# Side-chain preferences of a minibinder against a bacterial glyoxalase

A loop tryptophan is the most distinctive residue of this site on a bacterial glyoxalase, where it accompanies strands bearing aliphatic side chains and tyrosines. A 64-residue minibinder was edited against this surface, each variant being made from, and compared with, the best design so far. All structures and changes in binding were computational predictions, not experimental observations.

Target sequence: MTATYMHIGIPITEKKPNMIYNEAMKFWVSNVDDYDYKVEYLKFEEGTPFPEELHRRWHVAYAVDDLDRYVDDADRVICDPMDAGPGVRLAFVEKDGAVIELYEDKN

Starting binder: SLTQEAVEAEIQRIIDAFREIMADWMEANYGDGSEEEKREARADFEAVLPVAIKAIRKQLEAMR

The two are predicted to dock like this:
């Protein structure tokens, strides 16, 4: 069971340059490679499946090899595992007071 | 490869950068928000920062 740091996610209300829109999930996301410290800015749009809680809370994201086991270990599930692309799932949980994004890429 | 001193300096630089980002974020998103709103937003940052720093330190140590 492994977890690798991906980014800190920062929810914003004003779009930043060069954000890419995810039509399925109805949010804008920045490219972490555009920032020195691996930050990811997110702007959620109306109709997004992401709970309002995530629109205002910072999170830390990890790439994991076993999403379901990390979700089972969490204190609370914010977003149940969901499809995020071919061979990709993600979930949001709370552990020890922190909002954690769990990202699983089987590709 | 990095020395231990270089790892610690980079970690401190990253901490300082995130704190500045948080301060700017608070101003942009909570402006004249209530003290309770600001406290809640800061608490989220304070919860995630140590987690991220621990992970970044591990990545930097692997580069030594």
């Amino acid at each position: 069971m492994t977890a690798t740091y991906m980014h800190i996610g920062i929810p914003i209300t004003e779009k930043k340059p060069n954000m890419i829109y995810n039509e399925a999930m109805k949010f804008w996301v920045s490219n972490v490679d555009d920032y020195d410290y691996k930050v990811e800015y997110l702007k959620f749009e109306e109709g997004t499946p992401f709970p309002e809680e995530l629109h205002r809370r910072w999170h830390v994201a990890y790439a994991v090899d076993d999403l379901d086991r990390y979700v089972d270990d969490a204190d609370r599930v914010i977003c149940d595992p969901m499809d995020a692309g071919p061979g990709v799932r993600l979930a949001f949980v709370e552990k020890d007071g922190a909002v954690i994004e769990l990202y699983e890429d089987k590709n | 490869s990095l020395t231990q001193e270089a790892v610690e300096a980079e970690i401190q630089r990253i901490i300082d950068a995130f704190r500045e980002i948080m301060a700017d974020w608070m101003e942009a998103n909570y402006g004249d928000g209530s003290e309770e709103e600001k406290r809640e937003a800061r608490a989220d940052f304070e919860a995630v920062l140590p987690v991220a720093i621990k992970a970044i330190r591990k990545q930097l140590e692997a580069m030594r």

Initially, the binder's first helix lay against target Ile8, Ile10, Tyr37, Val39 and the tryptophan, Trp58. Its second helix ran from target Arg57 and Trp58 to Tyr5 and Tyr62.

(1) W25F weakened the modelled interaction. Binder Trp25 had rested against target Ile10 and Trp58 and hydrogen-bonded to the Pro11 backbone. Phenylalanine lacks the indole NH needed for that bond, a plausible cost, although the variant could not be placed reliably.

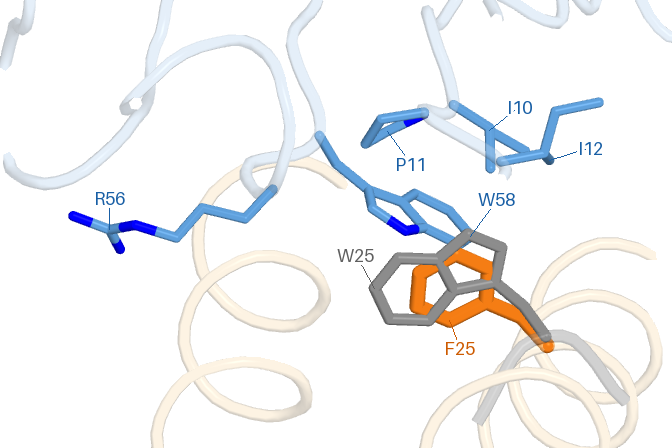
W25F, with the old side chain gray, the new one orange, and target Ile10, Pro11 and Trp58 among the blue residues. These views use one predicted model apiece and draw its polar contacts as dashes; the description keeps to bonds found in a majority of the models.

(2) I21Y ranked lower. Binder Ile21, in the first helix, had only grazed target Ile10, Val39, Tyr41 and Trp58. An aromatic ring may have been too bulky there, but no dependable structure showed this.

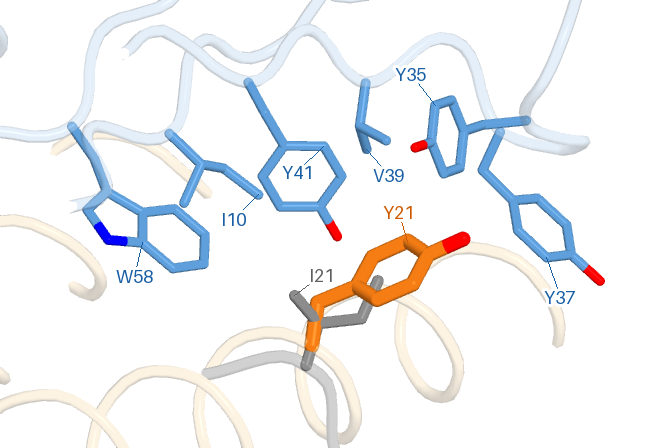
I21Y with target Ile10, Val39, Tyr41 and Trp58.

(3) W25D was predicted to be deleterious. Its geometry was uncertain, but a short, charged aspartate could presumably neither cover target Ile10 and Trp58 nor donate a hydrogen bond to Pro11.

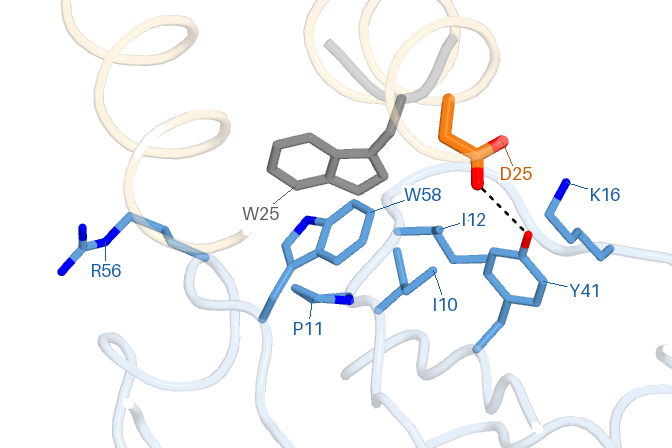
W25D with target Ile10, Pro11 and Trp58.

(4) I21D with Q59V sharply decreased predicted affinity, and the binder's placement was unresolved. The first edit put a charge near hydrophobic target residues, while the second removed the amide that had bonded to the target Tyr5 backbone. Either could have been responsible.

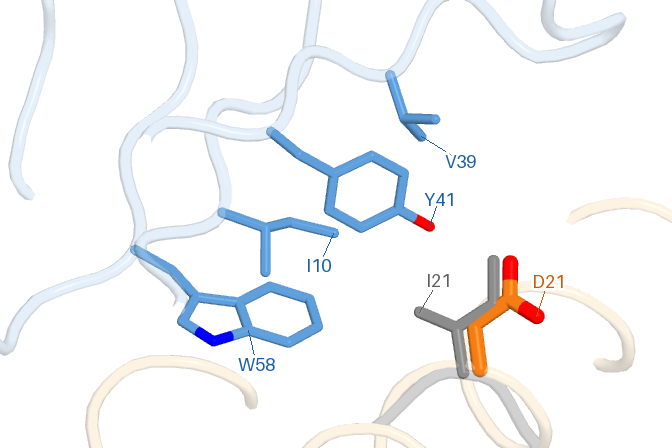
I21D with target Ile10, Val39, Tyr41 and Trp58.

(5) E10W with A55W came out behind in the prediction. Binder position 10 made no lasting contact in either form. Binder Trp55 kept alanine's contacts with target Tyr5 and Tyr62, reached Ala3 and hydrogen-bonded to Tyr62. However, binder Val51 lost its backbone bond to that tyrosine and binder Arg13 released target Tyr37, perhaps outweighing the gains.

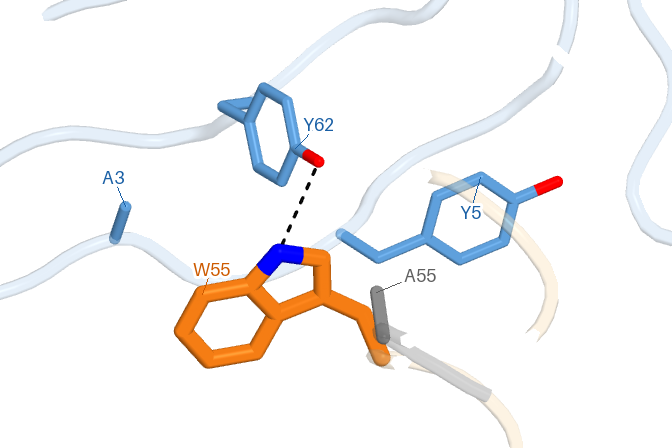
A55W with target Ala3, Tyr5 and Tyr62.

(6) With I21V, the modelled interaction became weaker. The smaller valine met target Tyr37, while binder Ile14 lost contact with that ring. Even this conservative edit therefore seemed to disturb the seating of the first helix.

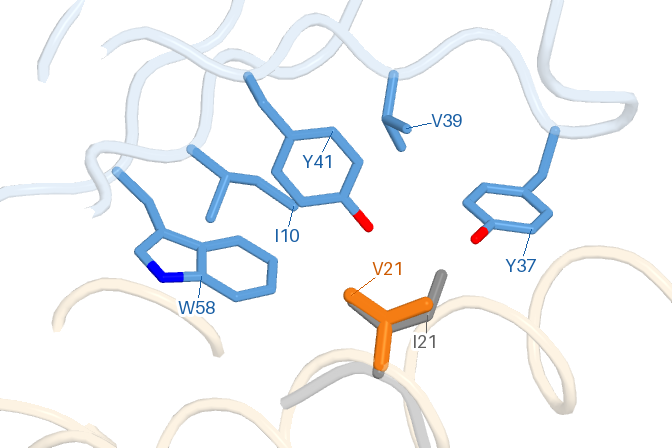
I21V with target Ile10, Tyr37, Val39 and Trp58.

(7) I21E with V48A ranked far lower and yielded no trustworthy arrangement. Binder Val48 had nestled against target Trp58, His59 and Ala98. Alanine probably covered less of this patch, and glutamate again brought charge to a largely nonpolar region, but their effects were not separated.

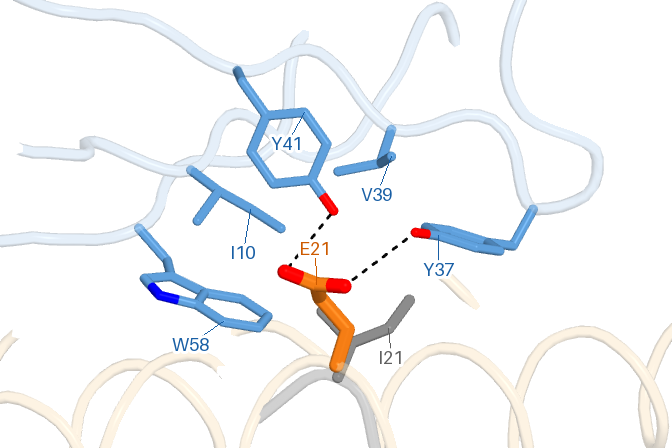
I21E with target Ile10, Val39, Tyr41 and Trp58.

(8) F18Y with N29E increased predicted affinity, and both edits were carried forward. Binder Tyr18 retained phenylalanine's packing against target Ile8, Tyr37 and Val39, adding hydrogen bonds to Tyr5 and the Tyr37 backbone. Binder Glu29 settled against target Ile12 and Thr13, which asparagine had scarcely reached, and bonded to the threonine's side chain and backbone. Either edit could have supplied the gain.

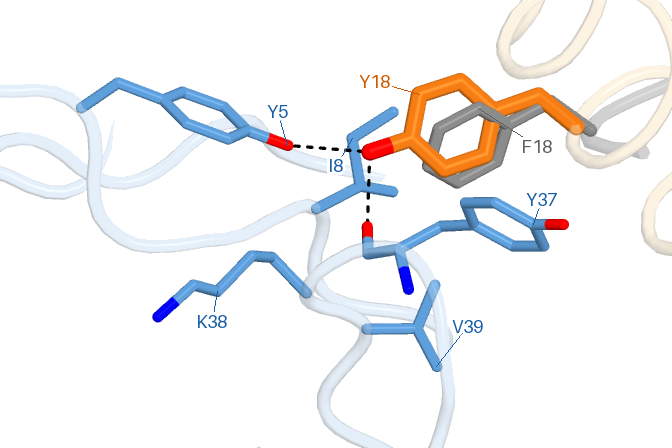
F18Y with target Tyr5, Ile8, Tyr37 and Val39.

(9) W25F with F45Y made the modelled interaction much weaker. Both new rings still touched target Trp58, and binder Asp44 gained a bond to its backbone. However, the bond to target Pro11 disappeared, and binder Ile21 lost its packing on target Trp58. W25F had already ranked lower alone, so it probably contributed.

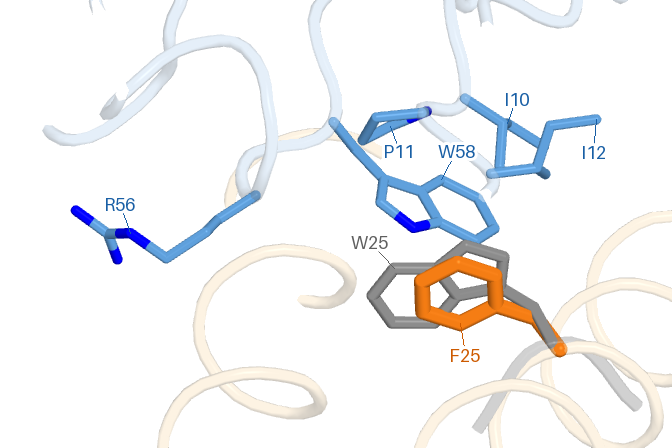
W25F with target Ile10, Pro11, Ile12 and Trp58.

(10) Predicted affinity decreased with V48Y. Tyrosine kept valine's partners and also reached target Ile8 and Val60, but binder Asp44, Ala47 and Val51 lost their packing against target Arg57, Ala98 and Tyr62, respectively. The large ring may have propped the second helix away from the surface.

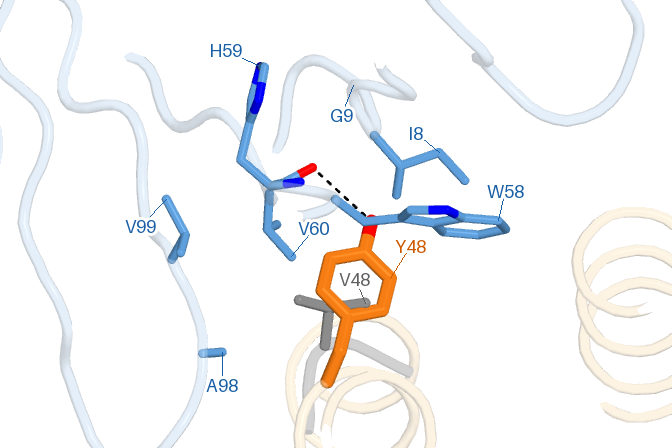
V48Y with target Ile8, Trp58, His59, Val60 and Ala98.

(11) M22F was predicted to be beneficial and was retained. Like methionine, binder Phe22 lay against target Trp58, while binder Val48 gained contact with target Val60. A rigid aromatic ring plausibly fitted the indole better than a flexible chain had.

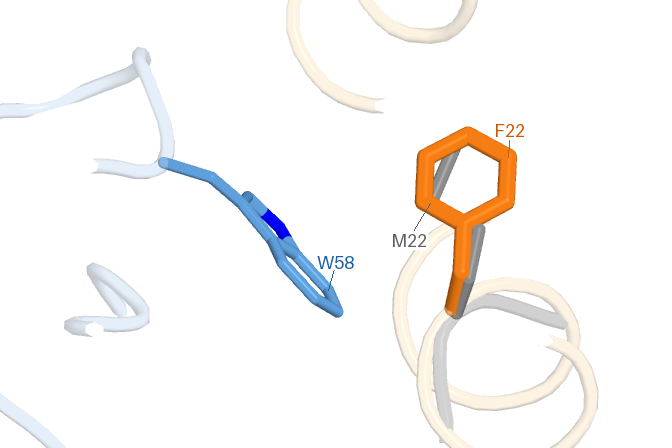
M22F with target Trp58.

(12) E29W with Q59F fell far behind in the prediction. Binder Trp29 spread across target Pro11, Ile12, Thr13, His55 and Arg56, exchanging hydrogen bonds to Thr13 for bonding to the Pro11 backbone. Binder Phe59 lost glutamine's bond to the target Tyr5 backbone and found no stable partner. The broader loop contact apparently did not offset the costs of this pair.

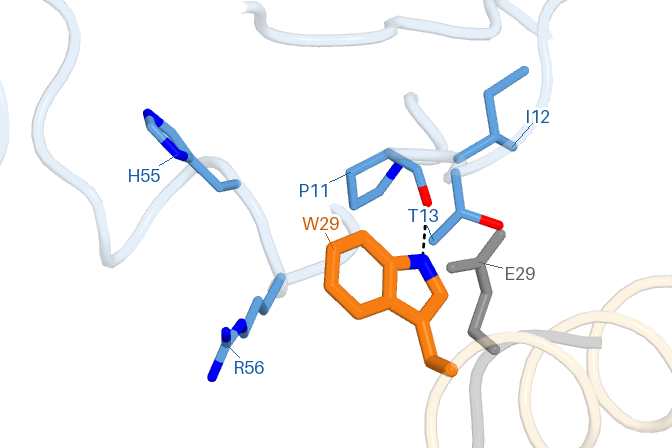
E29W with target Pro11, Ile12, Thr13, His55 and Arg56.

(13) W25V with A55Q ranked lower. Binder Val25 still touched target Ile10 and Trp58 but could not bond to Pro11, while binder Gln55 kept alanine's partners. Among other shifts, target Trp58 lost contact with binder Val48 and gained it with binder Asp44. The missing indole was again a likely cause.

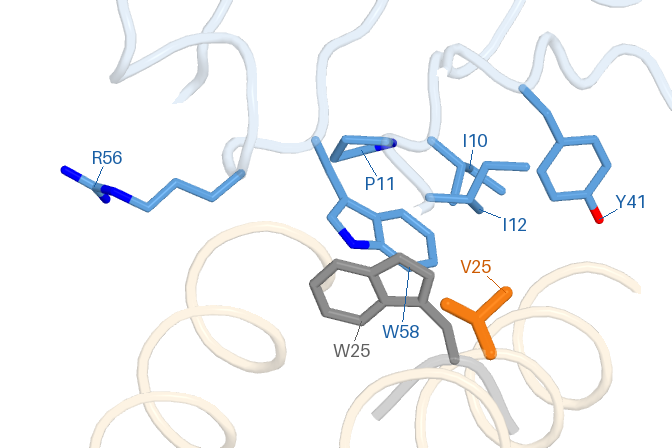
W25V with target Ile10, Pro11 and Trp58.

(14) I14N with A55G strengthened the modelled interaction, and the pair joined the best design so far. Binder Asn14 stayed against target Tyr37. Binder Gly55 gave up packing on target Tyr5 and Tyr62 for a backbone hydrogen bond to Tyr62, perhaps because removing the methyl allowed a closer approach. Binder Tyr18 also left target Tyr37 and bonded to the Lys38 backbone. Neither edit was tested alone.

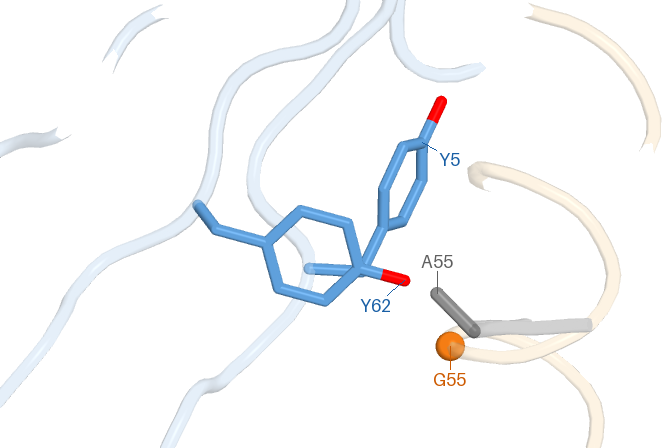
A55G with target Tyr5 and Tyr62.

(15) F45H with A47I decreased predicted affinity. Binder His45 remained on target Trp58, and binder Ile47 on target Gly97 and Ala98. Despite gains elsewhere, binder Val48 lost target His59 and Ala98, and binder Asp44 no longer packed against target Arg57. The more polar ring or the bulkier isoleucine may have unsettled this stretch of helix.

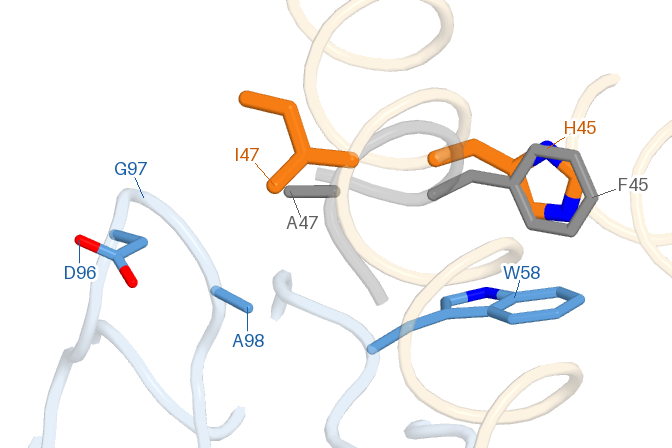
A47I and F45H with target Trp58, Asp96, Gly97 and Ala98.

(16) Y18L with E29T was predicted to be neutral and was not kept. Binder Leu18 retained only target Ile8, binder Thr29 had no persistent contact, and binder Gln59 gained a bond to target Lys38. The contacts did not readily explain why losing so much cost so little, but the hydrogen bonds of binder Tyr18 and Glu29 appeared dispensable here.

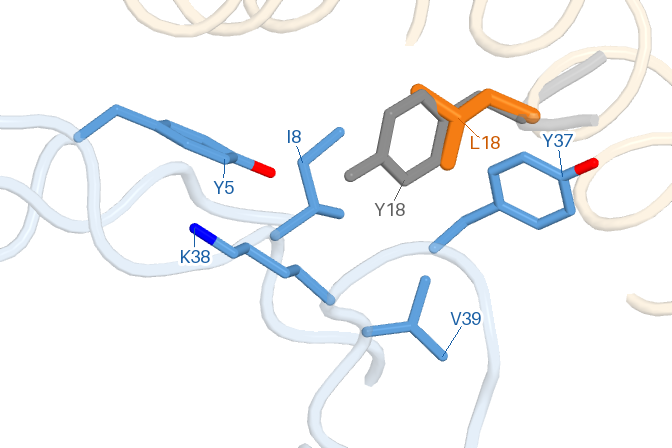
Y18L with target Tyr5, Ile8, Lys38 and Val39.

(17) W25M with A52W was predicted to be strongly deleterious. Binder Met25 touched target Ile10, Ile12 and Trp58 without bonding to Pro11. Binder Trp52 kept alanine's contacts with target Tyr5 and Ile8, adding Val60 and a bond to Tyr5, while binder Tyr18 lost its bond to target Lys38. Crowding may have compounded the loss of binder Trp25.

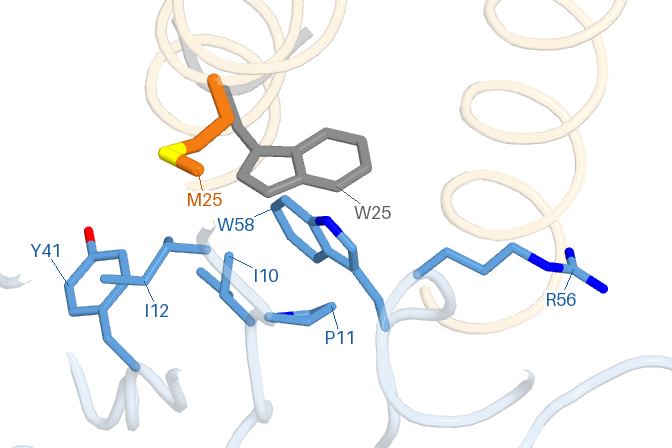
W25M with target Ile10, Pro11, Ile12 and Trp58.

(18) R13E with Y30F left predicted affinity essentially unchanged, and neither edit was adopted. Binder Glu13 packed against and hydrogen-bonded to target Tyr37, which arginine had by then only brushed. Binder Phe30 lost tyrosine's marginal contact with target Arg56. These interactions may have mattered little, or cancelled out.

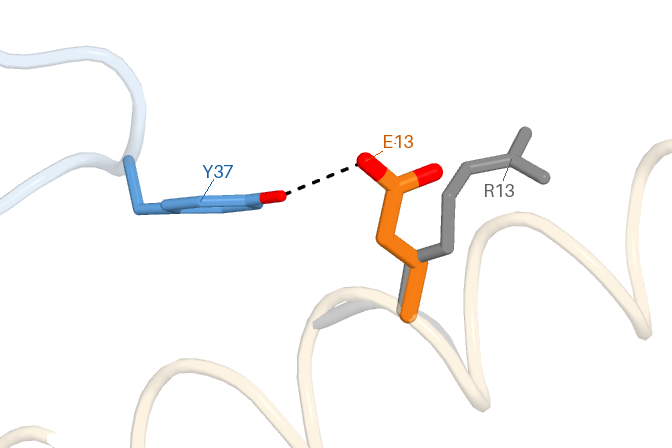
R13E with target Tyr37.

(19) N14H with V51L ranked about level with the best design so far, which was retained. Binder His14 still lay against target Tyr37. Binder Leu51 kept its contact with target Val60 and its backbone bond to Tyr62, but exchanged packing on Tyr62 for target Ile100, apparently an even trade.

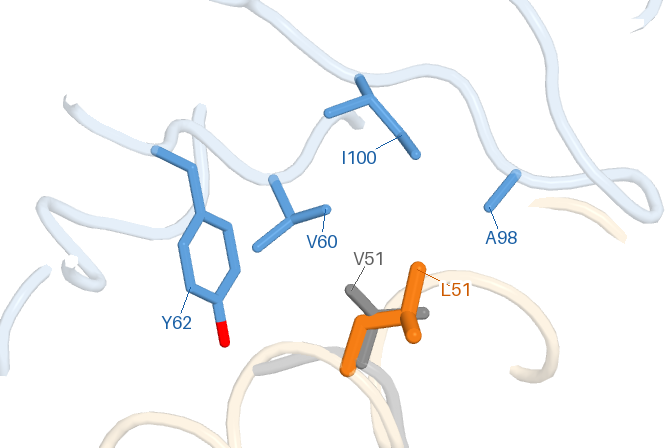
V51L with target Val60, Tyr62, Ala98 and Ile100.

The best design overall was variant 14, carrying I14N, F18Y, M22F, N29E and A55G. It ranked far higher than the start, and its interface was predicted with confidence.

Final binder: SLTQEAVEAEIQRNIDAYREIFADWMEAEYGDGSEEEKREARADFEAVLPVAIKGIRKQLEAMR

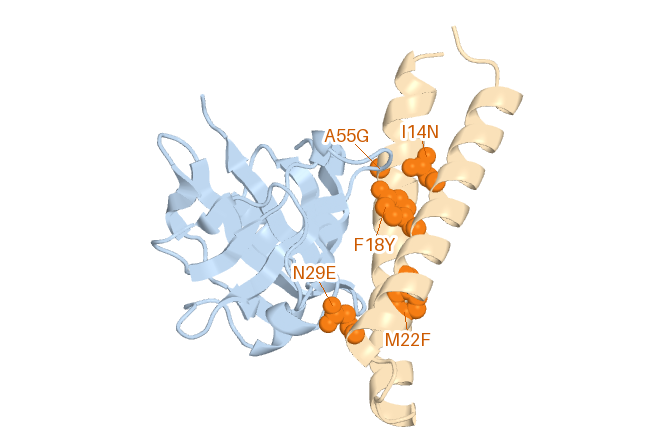
The final complex, with the target pale blue, the binder pale orange and side chains that differ from the start as orange spheres.

Taken together, the predictions favored a hydrophobic cluster around target Trp58, built from binder Ile21, Phe22, Trp25, Phe45 and Val48. Phenylalanine at 22 was the only gain isolated to a single edit. Every variant replacing Trp25 ranked lower, probably because its indole combined broad packing with a hydrogen bond to target Pro11. Along the second helix, the favored design had small residues at 47, 52 and 55, Asp44 in a salt bridge with target Arg57, and Gln59 bonded to the target Tyr5 backbone. Binder Tyr18 and Glu29 were favored as a pair but proved replaceable, and binder positions 13, 14, 30 and 51 also tolerated paired edits.

The predictions disfavored acidic, aromatic or smaller replacements for binder Ile21, and tyrosine at 48. On the weaker evidence of paired edits, they also argued against more polar rings at binder position 45, added bulk at 47, 52 or 55, and nonpolar residues at 59.